# Tuning a nanobody against a thioredoxin-like protein

The target was a thioredoxin-like fold domain-containing protein from Betaproteobacteria.

Target sequence: MALDASVMRAQAKPMVVLYSQAECSWCEEARHYLVPMSTAPASRDHALFRQVNIDSEVTLTDFGGVRTTHRAFARARKVRLTPTVVLYDADGKQLGEAIVGMRLPDFYGQYIINAIEAARSTLKPH

Starting nanobody, numbered sequentially along the chain: EVQLLESGGGLVQAGDSLRLSCAASGRTSSIQSTGWFRQAPGKEREFVAAIIWSGGRTYYADSVKGRFTISRDNAKNTVYLQMNSLKPEDTAIYYCAASPGSLTDDEPIEEDFAYWGQGTQVTVSS

This is the structural model for those sequences.
Amino acid sequence: MALDASVMRAQAKPMVVLYSQAECSWCEEARHYLVPMSTAPASRDHALFRQVNIDSEVTLTDFGGVRTTHRAFARARKVRLTPTVVLYDADGKQLGEAIVGMRLPDFYGQYIINAIEAARSTLKPH
Amino acid sequence: EVQLLESGGGLVQAGDSLRLSCAASGRTSSIQSTGWFRQAPGKEREFVAAIIWSGGRTYYADSVKGRFTISRDNAKNTVYLQMNSLKPEDTAIYYCAASPGSLTDDEPIEEDFAYWGQGTQVTVSS
């Protein structure tokens, strides 16, 4: 997260975080939308894409450079359900509303695209 | 949206069994988790049991472990709570609740659930 923050500031990019866990079928479905976005030329330059596993004690460094775990990172942000998608600025501030669960699977990709565009407008490069 | 319909409540003697049912209707494809909460007179509503629909992982409050079993029937969009060895302290209104996401490994809380049934009364006389 901390290394990503400098890229995000330099390029006015939000971070799209997928909160996931083991044995979560809709998390697999969310990845079917998000993984292609993270690699496709049309979208990979619009945002950084990362995954946090809410059931994991694996170490990560947060936006402020503080060492934590995936589980602790999700807890601090009150993420209790998966899949959950949240967009952040370089300071770790949430941009827009969290996309919790998969209420309308057929429109999930469009919800993510709209959220990225809204977040980029908020960040407005200068 | 999603509607939940509880059934199976009633008046029984201590030591008896009851099975509660929670039938889901509407946009049931959005449901990933179902749980039961209960509220006794003069007490706060408390967690009883929950199940994740995709993986079948189950959760139980300590007060009901070994006596209550939660299960589901995906074909009927129905979750069951089998309550064995009932005690007077199990007397409460039992509420079915559903979530659009998969629950964490922590004990579920009311805030994890977006949809709620009307409740069904269970009364256990001594």

Nothing was measured in a lab: every structure and outcome here was a computer prediction.

## CDR3 at target R80, and the CDR1 edge

The first candidate carried S30N+I109N+D112E, and its predicted affinity worsened sharply. In the parent (the best design so far, here the starting one), binder S30 rested against target R103, while binder I109 packed against target R80 and binder D112 formed a salt bridge with it. The mutant could not be placed reliably on the target, so its contacts could not show which mutation did the damage.

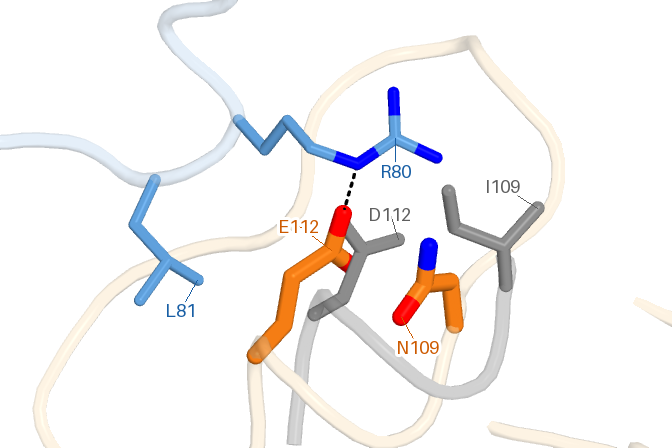
D112E and I109N near target R80 and L81, with old side chains in gray, new ones in orange and target residues in blue. In every panel, a dashed line is a polar contact in that particular model; only those that persist from model to model count as bonds in the text.

The predicted outcome of T104A was a large improvement in binding. Binder T104 had leaned on target I54 and R80, whereas alanine made a backbone-to-backbone hydrogen bond with R80. Binder D106 also gained a salt bridge to that arginine, although binder S54 lost its hydrogen bond to the backbone of target E23. Removing a branched side chain probably let CDR3 settle closer to the target's main chain. This candidate became the parent.

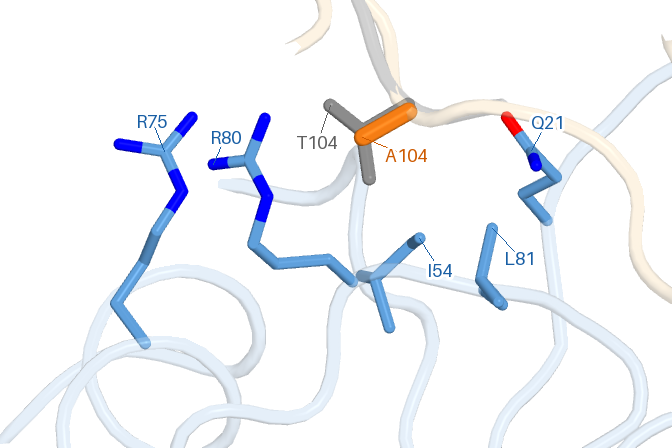
T104A among target Q21, I54, R75, R80 and L81.

The sequence containing R27K was predicted to bind about as tightly as the parent. Binder R27 only grazed target L104, and lysine found no lasting partner, which suggested a position at the edge of the interface. A salt bridge appeared between binder R57 and target E23 without evident benefit, and the mutation was not kept.

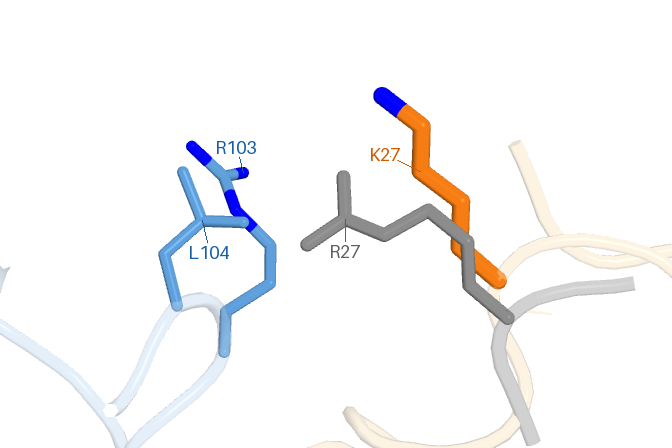
R27K beside target R103 and L104.

For the S30D+S99R+L103P candidate, modelled affinity fell far below the parent's. Before the change, binder S30 touched target R103, binder S99 brushed target L81, and the backbone of binder L103 hydrogen-bonded to target Q21. Afterward there was no trustworthy complex to inspect. Proline restricts the backbone and lacks an amide hydrogen, so it may have distorted CDR3, but either new charge could also have contributed.

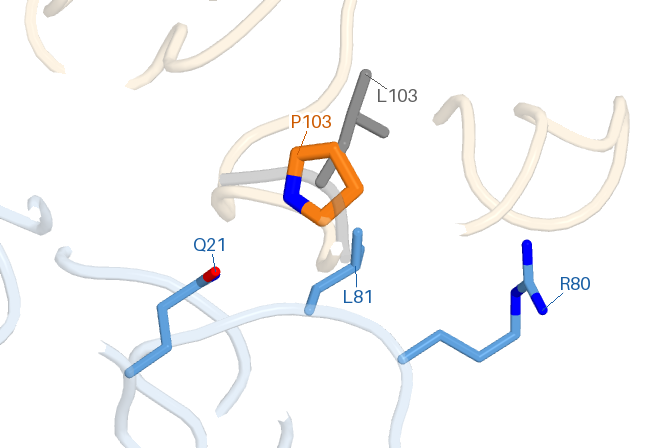
L103P with target Q21, R80 and L81.

Next came R57Y+I109L+D112M, and the prediction was greatly reduced binding. In the parent, binder R57 hydrogen-bonded to target Q21, while binder I109 and D112 lay against target R80, the aspartate forming a salt bridge. Methionine cannot supply that charge pairing, which was one plausible cost. The candidate's binding arrangement was uncertain, however, and the mutations' effects could not be separated.

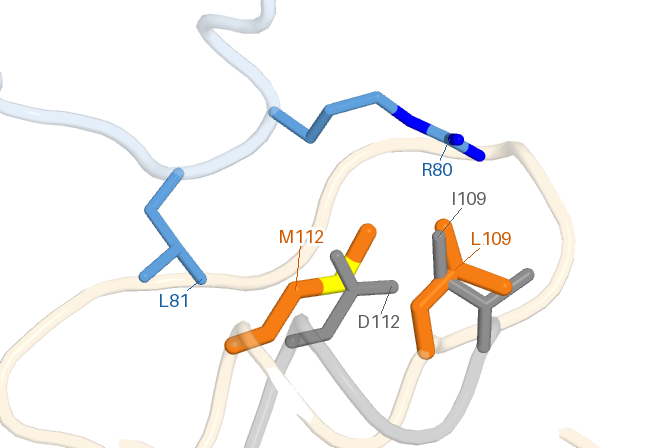
D112M and I109L next to target R80 and L81.

## Around target Q21, C24 and W26

L103Y had a large predicted consequence for complex formation: a loss. Binder L103 had reached target Q21 through its backbone, and with tyrosine no dependable docking emerged. A backbone contact evidently did not leave the side chain free to vary. The large aromatic ring may have been hard to fit into the loop's bound shape.

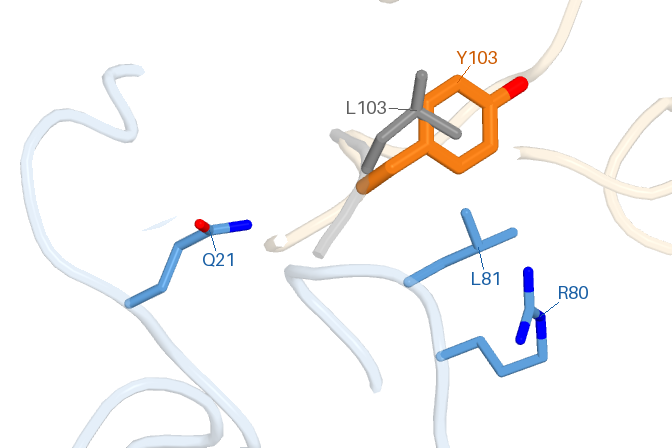
L103Y alongside target Q21, R80 and L81.

With Q32W, predicted affinity worsened greatly. Binder Q32 sat against target W26, and tryptophan kept that contact while extending to target P83 and M102. Elsewhere, binder P100 picked up target L81, and binder S30 lost touch with target R103. The bulky ring may have nudged the nanobody out of position. Whatever the cause, extra hydrophobic contact did not make a better design.

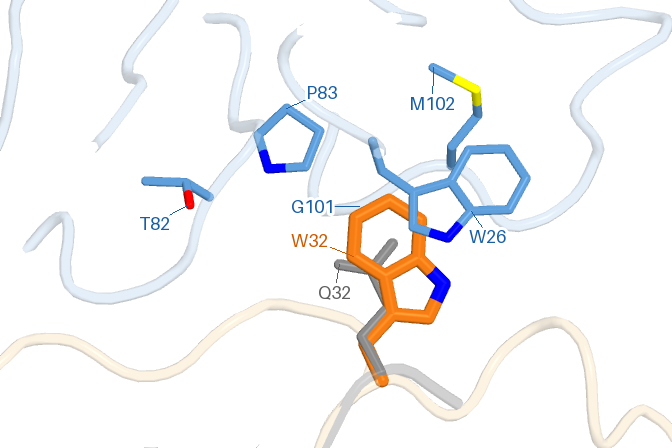
Q32W with target W26, P83 and M102.

The outcome of S102T was an improvement in predicted binding. In the parent, binder S102 made a backbone-to-backbone hydrogen bond with target T82. Threonine preserved it, added a backbone hydrogen bond to target Q21 and packed against target C24. Binder R57 also gained a salt bridge to target E23. Threonine is serine with an extra methyl group, which seemed to fill a small space beside the cysteine. S102T joined T104A in the parent.

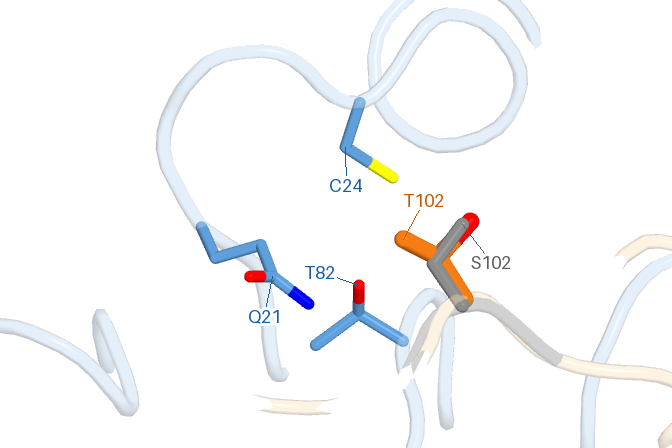
S102T among target Q21, C24 and T82.

## CDR3 and the target's arginines

The sequence containing T102A+D105S+D106G was predicted to bind much more loosely. Binder A102 retained the backbone bonds to target Q21 and T82 but no longer reached C24. Binder S105 traded a salt bridge with target R71 for hydrogen bonds to target D55, and binder G106 gave up the salt bridges to target R75 and R80. The pairing of binder R57 with target E23 also disappeared. The new hydrogen bonds apparently could not repay the combined loss of charge pairing and packing.

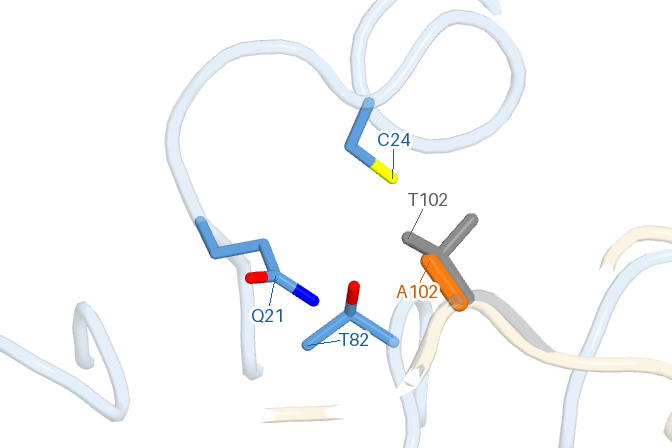
T102A with target Q21, C24 and T82.

For P100F+G101S+D106V, expected affinity dropped steeply relative to the parent. Binder P100 had rested on target R103, binder G101 had skimmed target L81 and T82, and binder D106 had paired with target R75 and R80. The mutant yielded no convincing bound structure. Valine necessarily removed the negative charge, and the other mutations might have reshaped the loop, but none could be blamed individually.

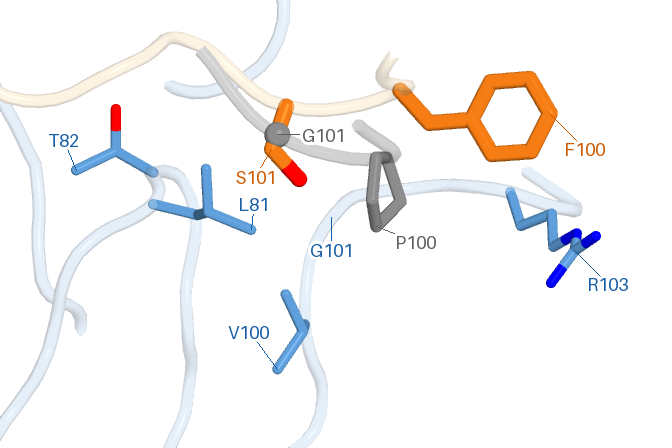
P100F and G101S near target L81, T82 and R103.

The next candidate was W53L+P100L+I109L, and the prediction was enhanced binding. Neither residue at binder position 53 held a consistent contact. Binder L100 lay against target R103 as proline had, and binder L109 took over isoleucine's place on target R80. Leucine can suit the greasy stem of an arginine, but these unchanged partners did not explain the gain or identify its source. All three mutations entered the parent, including I109L, which had earlier been part of a losing combination.

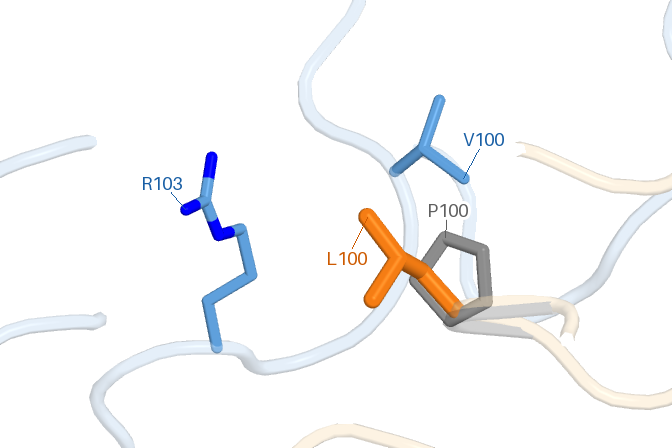
P100L beside target V100 and R103.

S99D brought a large loss in modelled complex formation. Where binder S99 had only brushed target L81, aspartate pressed against it. Other contacts shifted too: binder S54 bonded to the backbone of target S25, binder A104 packed against target R80, and binder D105 paired with target R75. Meanwhile, binder S30 left target R103 and binder T102 left target C24. Placing a charge against a hydrophobic side chain was probably costly enough to outweigh the additions.

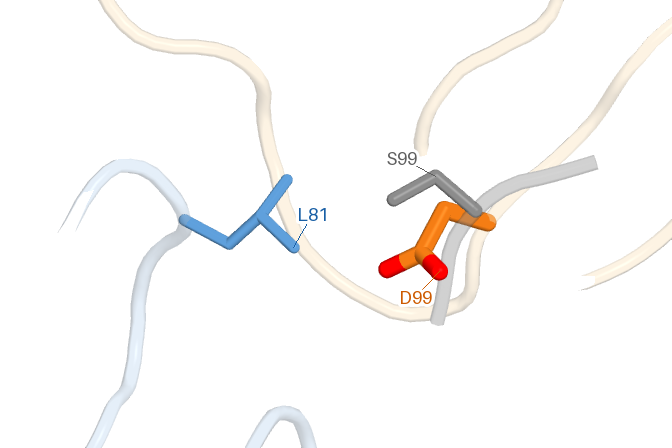
S99D next to target L81.

With T102S+L103T+D106V, computed affinity worsened substantially. Binder positions 102 and 103 kept their backbone hydrogen bonds, but serine lost the packing against target C24. Binder V106 merely grazed target R80, where aspartate had formed salt bridges with R75 and R80. Binder A104 exchanged its backbone bond to target R80 for contact with target I54 and D55, and binder S30 parted from target R103. Every candidate lacking D106 had fared badly, though always with other mutations present.

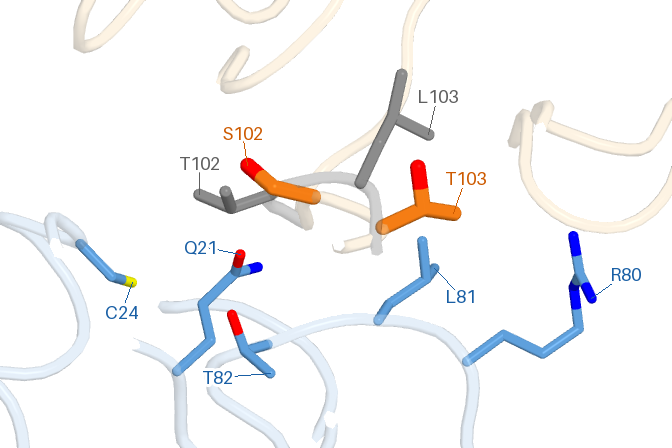
T102S and L103T with target Q21, C24, R80, L81 and T82.

## CDR1 and the middle of CDR3

The predicted outcome of Q32D was essentially no change in binding. Aspartate at binder position 32 sat against target W26 just as glutamine had. Set beside Q32W, this suggested that the site tolerated a small charged group better than a bulky ring. The parent kept Q32.

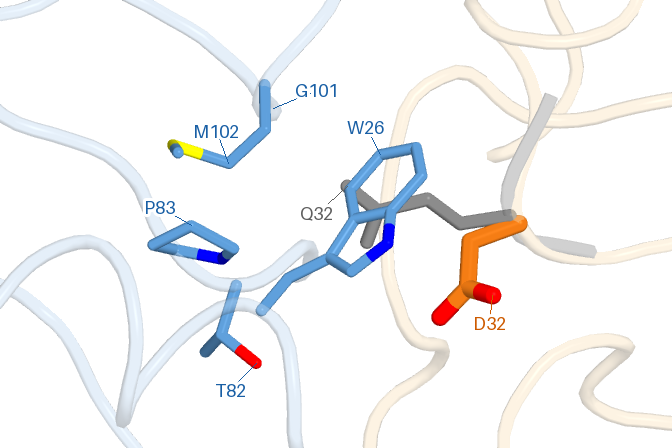
Q32D with target W26, P83 and M102.

The sequence containing L103G was expected to bind far more loosely. Glycine preserved the backbone hydrogen bond to target Q21, but other contacts gave way. Binder S54 and R57 lost their hydrogen bonds to target S25 and Q21, respectively, and binder T102 came off target C24. Since both glycine and tyrosine did poorly here, leucine probably had the size and shape to brace the loop.

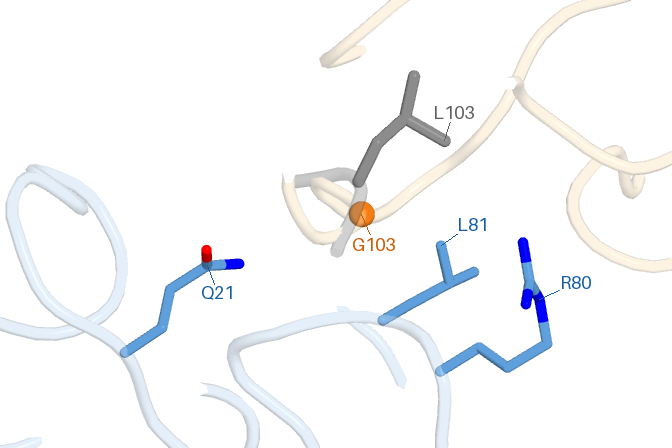
L103G near target Q21, R80 and L81.

For R27L, predicted affinity stayed about level with the parent's. Binder R27 now lay close to another positive charge, target R103. Leucine removed that pairing and settled against target L104, while binder S54 gained contact with target W26. The chemistry looked favorable, but as with R27K, this position seemed to matter little. The mutation was not carried forward.

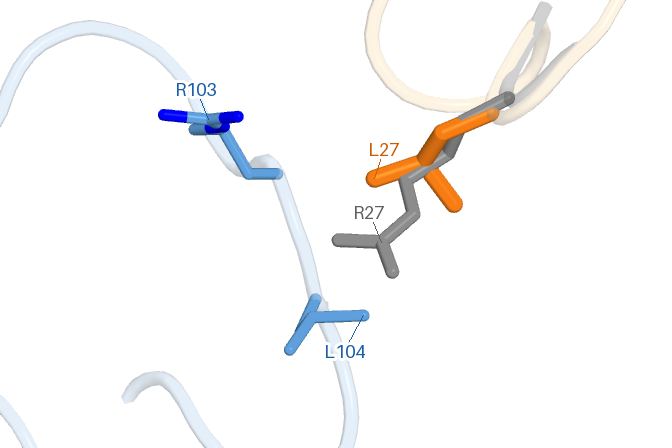
R27L beside target R103 and L104.

For D105T, the prediction was sharply reduced binding. Binder D105 had formed a salt bridge with target R71, whereas threonine made only glancing contact with target R80. Binder Q32 gained a hydrogen bond to target S25, and binder A104 packed against target R80 and L81. However, binder S30 lost contact with target R103, and binder S54 and T102 lost their hydrogen bonds to target S25 and Q21, respectively. This single mutation suggested that the aspartate helped hold the wider interface in register.

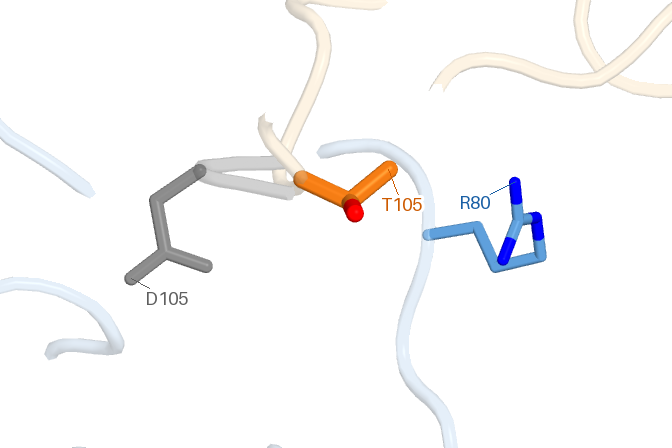
D105T near target R80, with the old binder laid onto the new pose.

## The whole interface

The best design combined W53L+P100L+S102T+T104A+I109L. Its interface was modelled with confidence, and it was predicted to bind far better than the starting nanobody.

Final sequence: EVQLLESGGGLVQAGDSLRLSCAASGRTSSIQSTGWFRQAPGKEREFVAAIILSGGRTYYADSVKGRFTISRDNAKNTVYLQMNSLKPEDTAIYYCAASLGTLADDEPLEEDFAYWGQGTQVTVSS

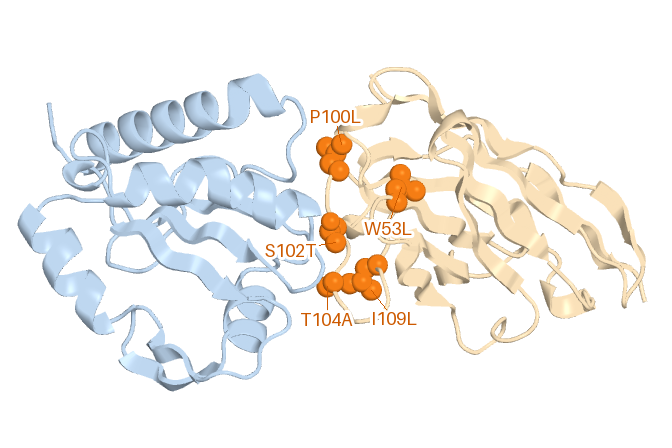
The whole final complex, with the target in pale blue, the binder in pale orange and side chains that differ from the start as orange spheres.

The predictions favored a CDR3 that laid its backbone against target Q21, R80 and T82 and presented acidic side chains to target R71, R75 and R80. On the binder, that meant threonine at 102 to reach target C24, leucine at 103, a small alanine at 104 and aspartate at 105. Binder D106 and D112 also looked worth keeping, though they were changed only in combinations. Leucines at binder positions 53, 100 and 109 were favored as a set.

Binder position 27 tolerated lysine or leucine, and position 32 accepted a modest polar side chain. The predictions argued against a bulky ring at 32, a negative charge at 99 beside target L81, glycine or tyrosine at 103, and removing the acids that faced the target's arginines.